A minibinder for an ImmA/IrrE family metallo-endopeptidase

A phenylalanine, one residue from the end of the chain, was the only aromatic side chain at the site we will look at today. Its neighbours were a helix bearing leucines and acidic residues, and a loop rich in isoleucine. The target was an ImmA/IrrE family metallo-endopeptidase from a Saprospiraceae bacterium, and the binder had 63 residues. Every structure and every effect on binding here was computed, not measured.

Target: MSRIKIIIALLVATWLLNACNSSDSLETDPELEPYFQMFADEGLLRGIIVDYEAARIEGLLQDIPDSNVQGQCFRNEERPRKVIVDVAYWDNASEAEKEFIIFHELGHCFLDRGHLDTSNPDGTCVSIMHSNPNVCDFNLTDKNRKEYLNELFFN

Starting binder: MAKKIEFDSEEERQAALARIFRNPRVAGMSPERRRELYEEVARALKEGDAEVVREEVRALLAR

The starting binder was the running best until something displaced it. Mutations always belong to the binder, and the residues they touch belong to the target.

Design 1. Ala50Ser/Glu51Leu/Leu61Phe changed three positions in helix 4. Ala50 had rested against the target's Asp41, Glu51 had grazed that same residue, and Leu61 had grazed Ile49. Set against the running best, the variant's predicted binding was inferior. No reliable bound arrangement emerged, so we cannot say which mutation was responsible.

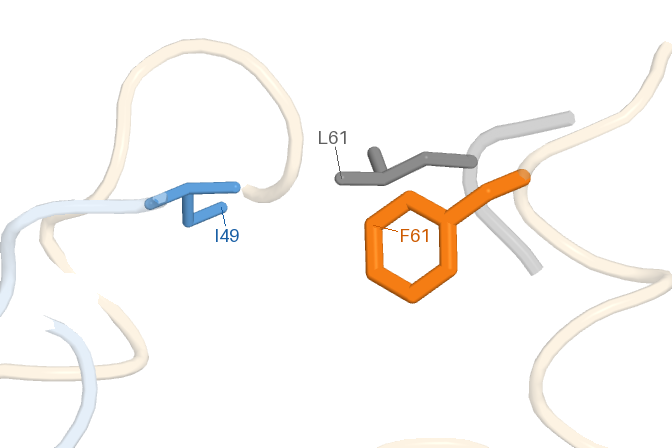
Leu61Phe, overlaid on the earlier pose near Ile49, with the old side chain gray, the new one orange and target residues blue. Only one of the repeated predictions is pictured each time, with dashes for its possible hydrogen bonds; the description keeps to bonds found in a majority of the models.

Design 2. Consider Arg19Phe/Val57Ser/Leu61Met. In helix 1, Arg19 had lain against the target's Arg46 and that lone aromatic, Phe154, while Val57 and, faintly, Leu61 had touched Ile49. The combination tended to worsen predicted binding, and its placement was uncertain. Serine may have been a poor partner for the greasy Ile49, though its effect was not isolated.

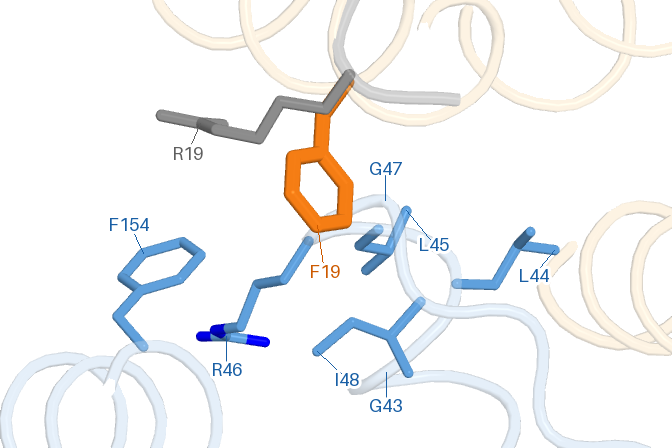
Arg19Phe, overlaid on the earlier pose near the target's Arg46, Gly47 and Phe154.

Design 3. Ala50Pro acted alone on the helix 4 residue that sat against Asp41. The variant's computed affinity probably sank below the running best, and it found no dependable pose. Proline's ring restricts the backbone and removes its amide hydrogen, which may have disturbed this close approach.

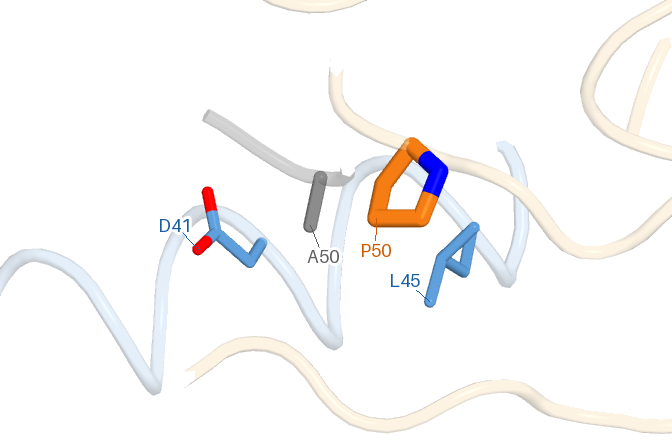
Ala50Pro beside the target's Asp41 and Leu45.

Design 4. Phe7Ala/Arg19His/Val53Pro altered a loop residue that brushed the target's Leu45, the arginine on Arg46 and Phe154, and a valine that packed against Leu44. For predicted binding, the trio was harmful, leaving no trustworthy complex. Proline within helix 4 was one suspect, but the other two mutations also shortened side chains at the interface.

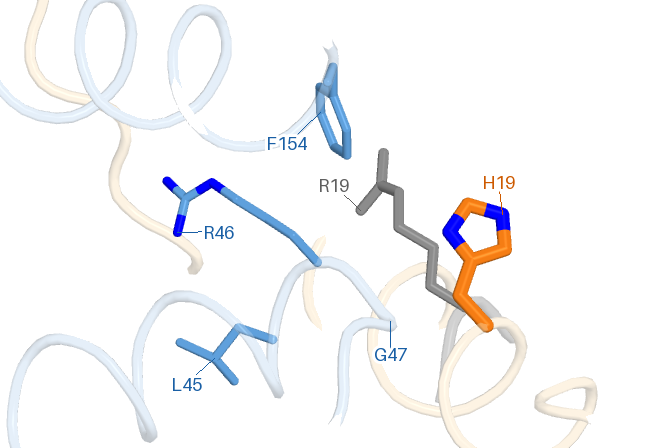
Arg19His, overlaid on the earlier pose near the target's Arg46 and Phe154.

Design 5. Next came Ala16Phe/Ala50Val/Arg54Thr. Ala16 had just reached the target's Leu45, Ala50 had leaned on Asp41, and Arg54 had formed a salt bridge with Asp41. The set appeared detrimental to modelled binding, and the binder had no clear position. Enlarging two alanines may have crowded the interface, and threonine could not keep the salt bridge.

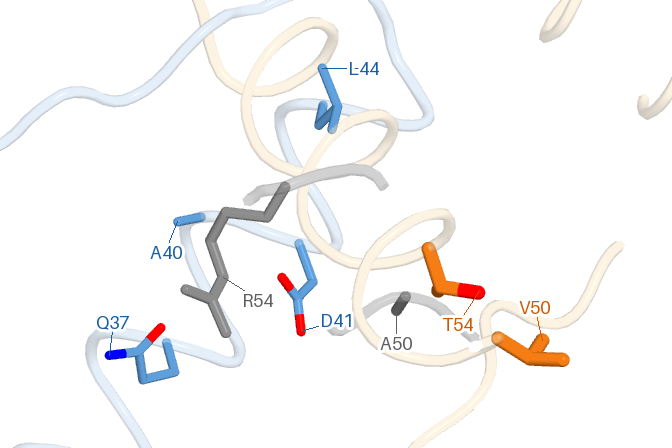
Arg54Thr and Ala50Val, overlaid on the earlier pose near the target's Gln37, Ala40, Asp41 and Leu44.

Design 6. Ile20Phe exchanged one hydrophobic side chain for another where helix 1 met the target's Leu44. Compared with the running best, its binding was predicted to be inferior. With no credible pose to inspect, I can only suggest that shape mattered, and that a broad, flat ring fitted less well than a branched chain.

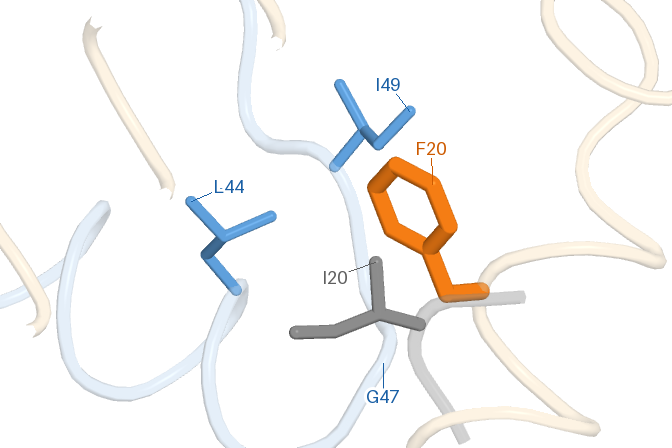
Ile20Phe beside the target's Leu44, Gly47 and Ile49.

Design 7. Now take Ala16Gly, which removed a methyl group that lightly touched the target's Leu45. It tended to weaken computed binding, and the docking became uncertain. So faint a contact hardly explains that; glycine's flexibility may also have loosened helix 1.

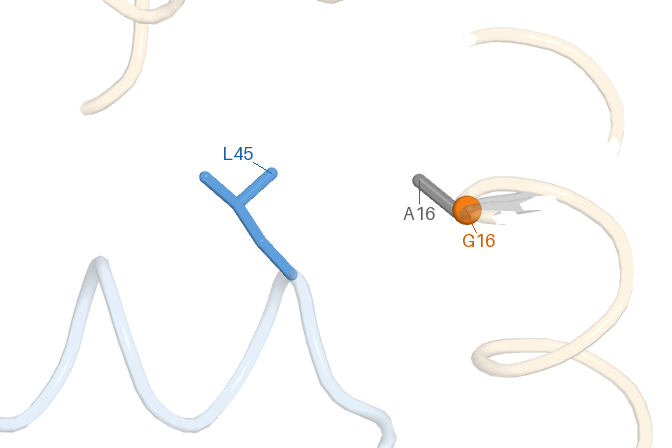
Ala16Gly, overlaid on the earlier pose near the target's Leu45.

Design 8. Arg19Glu reversed the charge of the residue lying on the target's Arg46 and Phe154. Predicted affinity probably fell below the running best, with no settled pose. An acid might seem a natural neighbour for Arg46, but arginine's long chain and flat guanidinium group, which can stack on aromatic rings, perhaps counted for more.

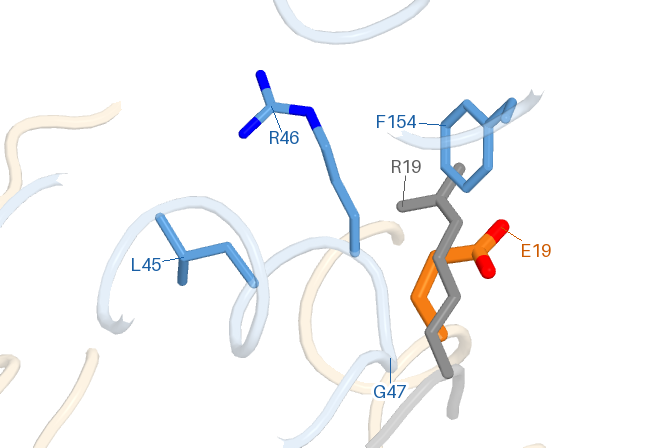
Arg19Glu beside the target's Leu45, Arg46, Gly47 and Phe154.

Design 9. In Phe21Met/Ala44Gly/Val57Ile, the first two positions, in helices 1 and 3, had no steady target contact, while Val57 had packed against Ile49. For predicted binding, the combination was beneficial, and all three mutations entered the running best. Ile57 kept Ile49 and also reached Leu44, and the binder's Met1 picked up Pro34. One extra carbon plausibly bridged two hydrophobic residues, although the other mutations, still away from the target, may have contributed.

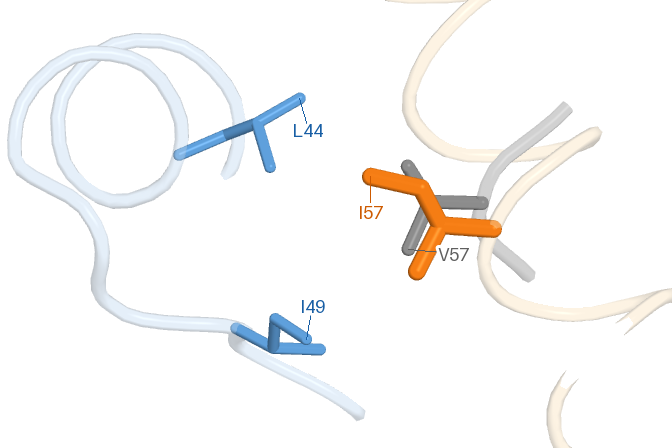
Val57Ile with the target's Leu44 and Ile49.

Design 10. Glu12Asp/Ile20Val/Val53Lys involved a helix 1 salt bridge to the target's Lys146 and two side chains that packed on Leu44. It appeared severely detrimental to modelled binding, and no convincing complex formed. Two side chains became shorter and a charge arrived beside a leucine, any of which could have been costly.

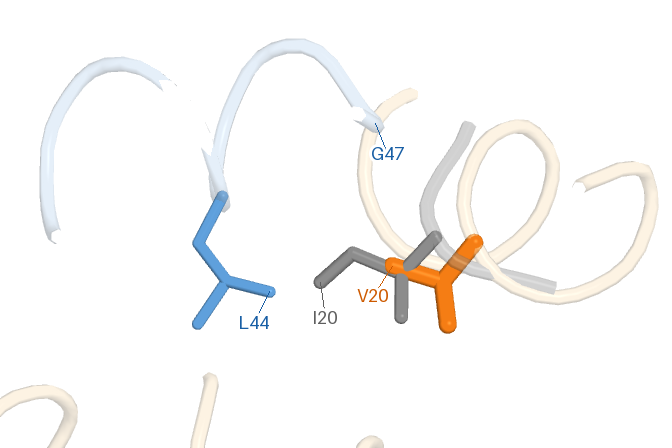
Ile20Val, overlaid on the earlier pose near the target's Leu44 and Gly47.

Design 11. We turn to Lys3Arg/Lys46Glu/Arg54Asn. Neither lysine had held a steady contact, whereas Arg54 had hydrogen-bonded to the target's Gln37 and paired with Asp41. Against the running best, predicted binding was superior, and these mutations were carried forward. Asn54 hydrogen-bonded to Asp41 and the backbone of Ala40 while packing on Leu44. Arg3 met Met38, and Glu46 stayed clear of the target. Elsewhere, the binder's Arg58 reached Asp51, its Ile57 lost Leu44, and its Glu51 touched Gln37 while nearing the like-charged Asp41. The compact amide may have seated helix 4 better, but this design could not apportion credit.

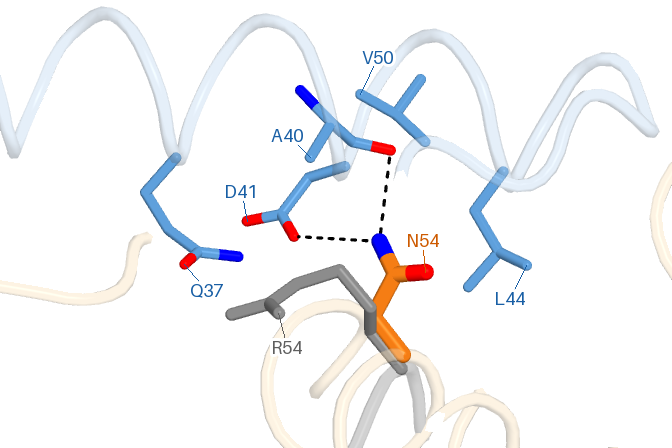
Arg54Asn among the target's Gln37, Ala40, Asp41, Leu44 and Val50.

Design 12. Consider Ala50Glu, again at the alanine resting on the target's Asp41. It tended to worsen predicted binding sharply, and no pose could be trusted. Repulsion between the acids was a likely factor, although neutral proline had also fared poorly here, suggesting a broader preference for a small, helix-friendly residue.

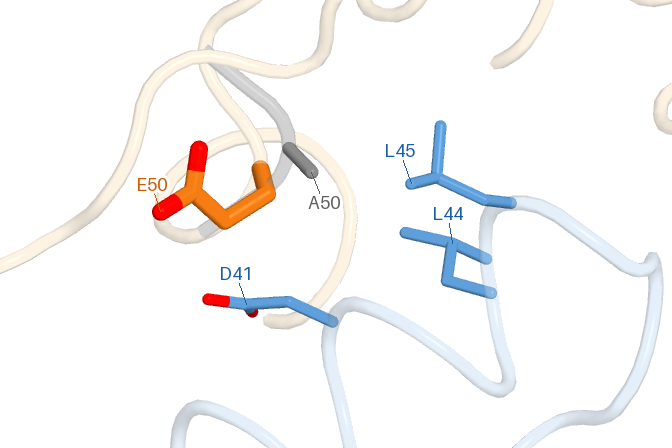
Ala50Glu beside the target's Asp41, Leu44 and Leu45.

Design 13. Arg3His/Asn23Ile/Asn54Tyr replaced the arginine on the target's Met38, a loop asparagine that bonded to the Gly47 backbone and touched Ile49, and the asparagine on Ala40, Asp41 and Leu44. Computed affinity probably dropped below the running best. His3 touched Met38 and Asp41, and Ile23 packed on Gly47 and Ile49 without the hydrogen bond. Tyr54 kept Leu44 but traded its predecessor's bonds for one to the Val50 backbone. The binder's Ile57 also lost Ile49, and its Ala16 lost Leu45. Those losses presumably outweighed the new contacts.

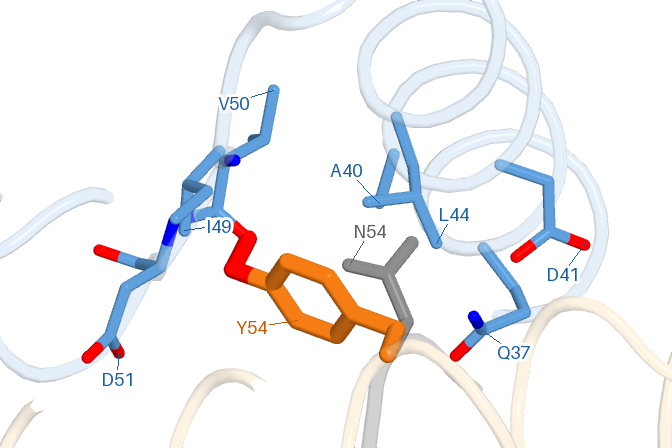
Asn54Tyr among the target's Ala40, Asp41, Leu44 and Val50.

Design 14. Arg19Leu/Leu45Met/Arg58Lys came next. Arg19 had packed on Arg46 and Phe154 and bonded to the backbone of the target's Leu45. The binder's own Leu45, in helix 3, had skimmed its namesake, and Arg58 had touched Asp51. For predicted binding, the set was very harmful, and placement was unreliable. Leucine's side chain cannot donate a hydrogen bond as arginine's can, which may have been part of the cost.

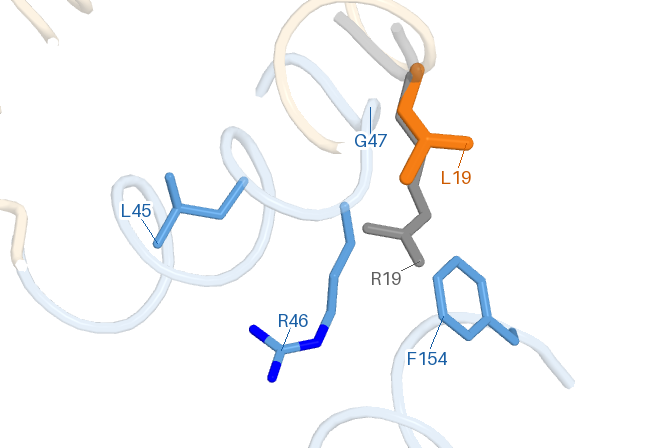
Arg19Leu beside the target's Leu45, Arg46, Gly47 and Phe154.

Design 15. Ala16Leu/Ile57Tyr/Leu61Phe enlarged three side chains, the first of which had packed on the target's Leu45 and the others on Ile49. This appeared strongly detrimental to computed binding, with no well-defined complex. Perhaps the surface had no room for the added bulk, particularly two rings around one isoleucine.

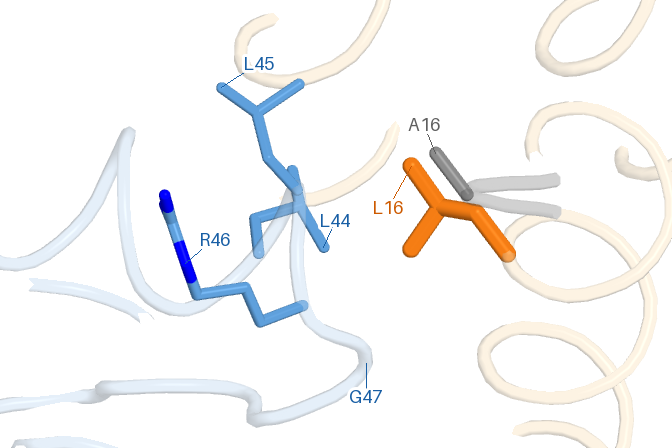
Ala16Leu beside the target's Leu44, Leu45, Arg46 and Gly47.

Design 16. Asn54Arg restored the original residue where asparagine had bonded to the target's Ala40 and Asp41 and touched Leu44. Set beside the running best, its modelled binding was inferior. Arg54 regained the Asp41 salt bridge and packed on Ala40 and Leu44, but the backbone hydrogen bond vanished, and the binder's Glu51 left Gln37. This single change supported asparagine's role in design 11, probably because a short amide suited that backbone.

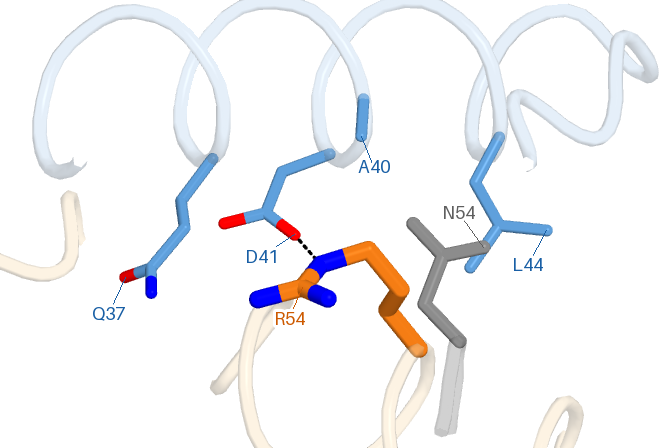
Asn54Arg among the target's Gln37, Ala40, Asp41 and Leu44.

Design 17. Take Glu40Ile, at a helix 3 position with no steady target contact. It tended to improve predicted binding greatly, and it became the running best. Ile40 did not touch the target either, yet the contacts of helix 1 shifted. Arg19 exchanged the target's Arg46 for Gly47, Ile20 moved from Leu44 to Gly47 and Ile49, and Ala16 let go of Leu45. The contacts do not explain the size of the gain; altered packing within the binder is one possibility.

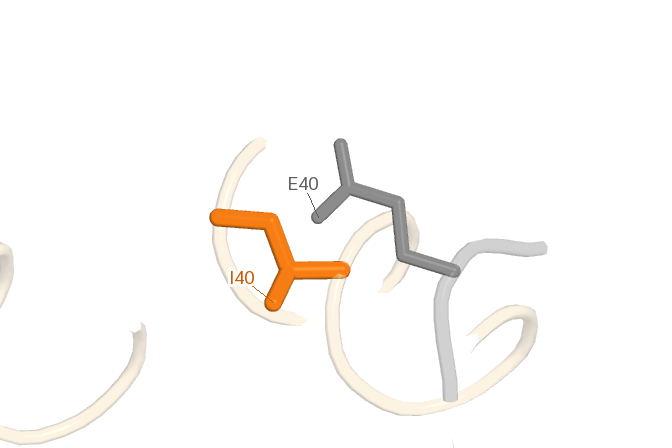
Glu40Ile, with no target residue close enough to be drawn.

Design 18. Arg3Asn/Arg19Ala/Ile20Val shortened three side chains. Arg3 had touched the target's Asp41 and formed a salt bridge with Glu42, close to the like-charged Arg145. Arg19 had packed on Gly47 and Phe154, and Ile20 on Gly47 and Ile49. Predicted affinity probably sank far below the running best, and no secure pose remained. Losing charge and packing together was the likely cause.

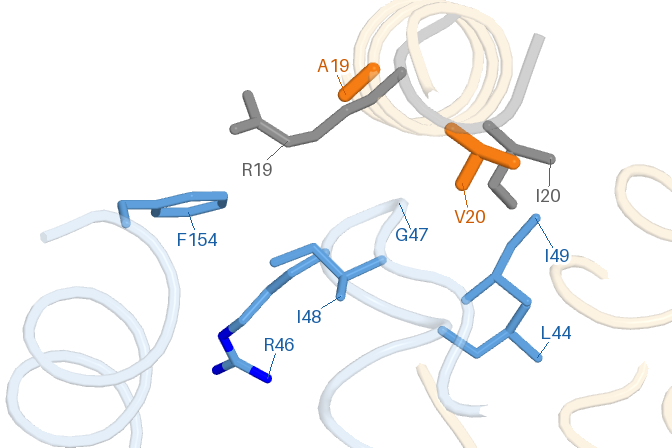
Ile20Val and Arg19Ala, overlaid on the earlier pose near the target's Gly47, Ile49 and Phe154.

The best overall was design 17, which carried Lys3Arg/Phe21Met/Glu40Ile/Ala44Gly/Lys46Glu/Arg54Asn/Val57Ile. It was predicted to bind far better than the start, with a confidently modelled interface.

Final binder: MARKIEFDSEEERQAALARIMRNPRVAGMSPERRRELYEIVARGLEEGDAEVVNEEIRALLAR

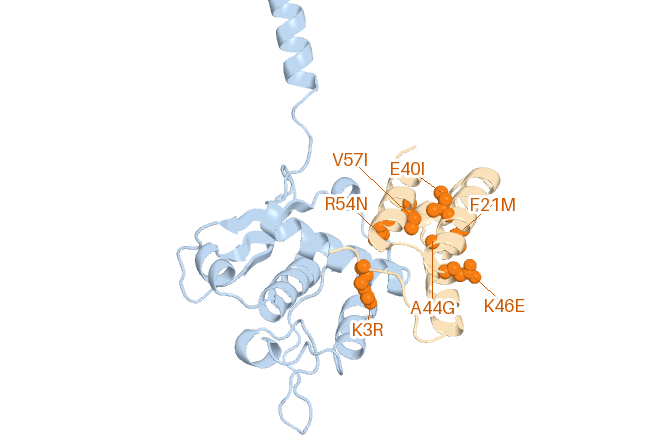
The final complex, with the target pale blue, the binder pale orange and side chains that differ from the start as orange spheres.

So what did this target want? The predictions favored aliphatic side chains on its hydrophobic patch: the binder's Ile20, Ile57 and Leu61 on Ile49, and its Leu45 and Val53 on Leu44. The binder's Ile5 and Phe7 covered the target's Leu45. They also favored a long arginine at binder position 19 against Phe154, a small alanine at 50 against Asp41, and asparagine at 54 bonding to the backbone of Ala40.

Complementary charges lined the edges, with the binder's Asp8 and Glu12 on Lys146, Arg3 on Glu42 and Arg25 on Asp51, though these pairs were not tested singly. Away from the interface, isoleucine was much preferred to glutamate at binder position 40.

The predictions argued against proline or glutamate at binder position 50, glycine at 16, glutamate at 19 and phenylalanine at 20. Less directly, since they came with other mutations, they also discouraged aromatic rings at 57 and 61, and proline or charge at 53.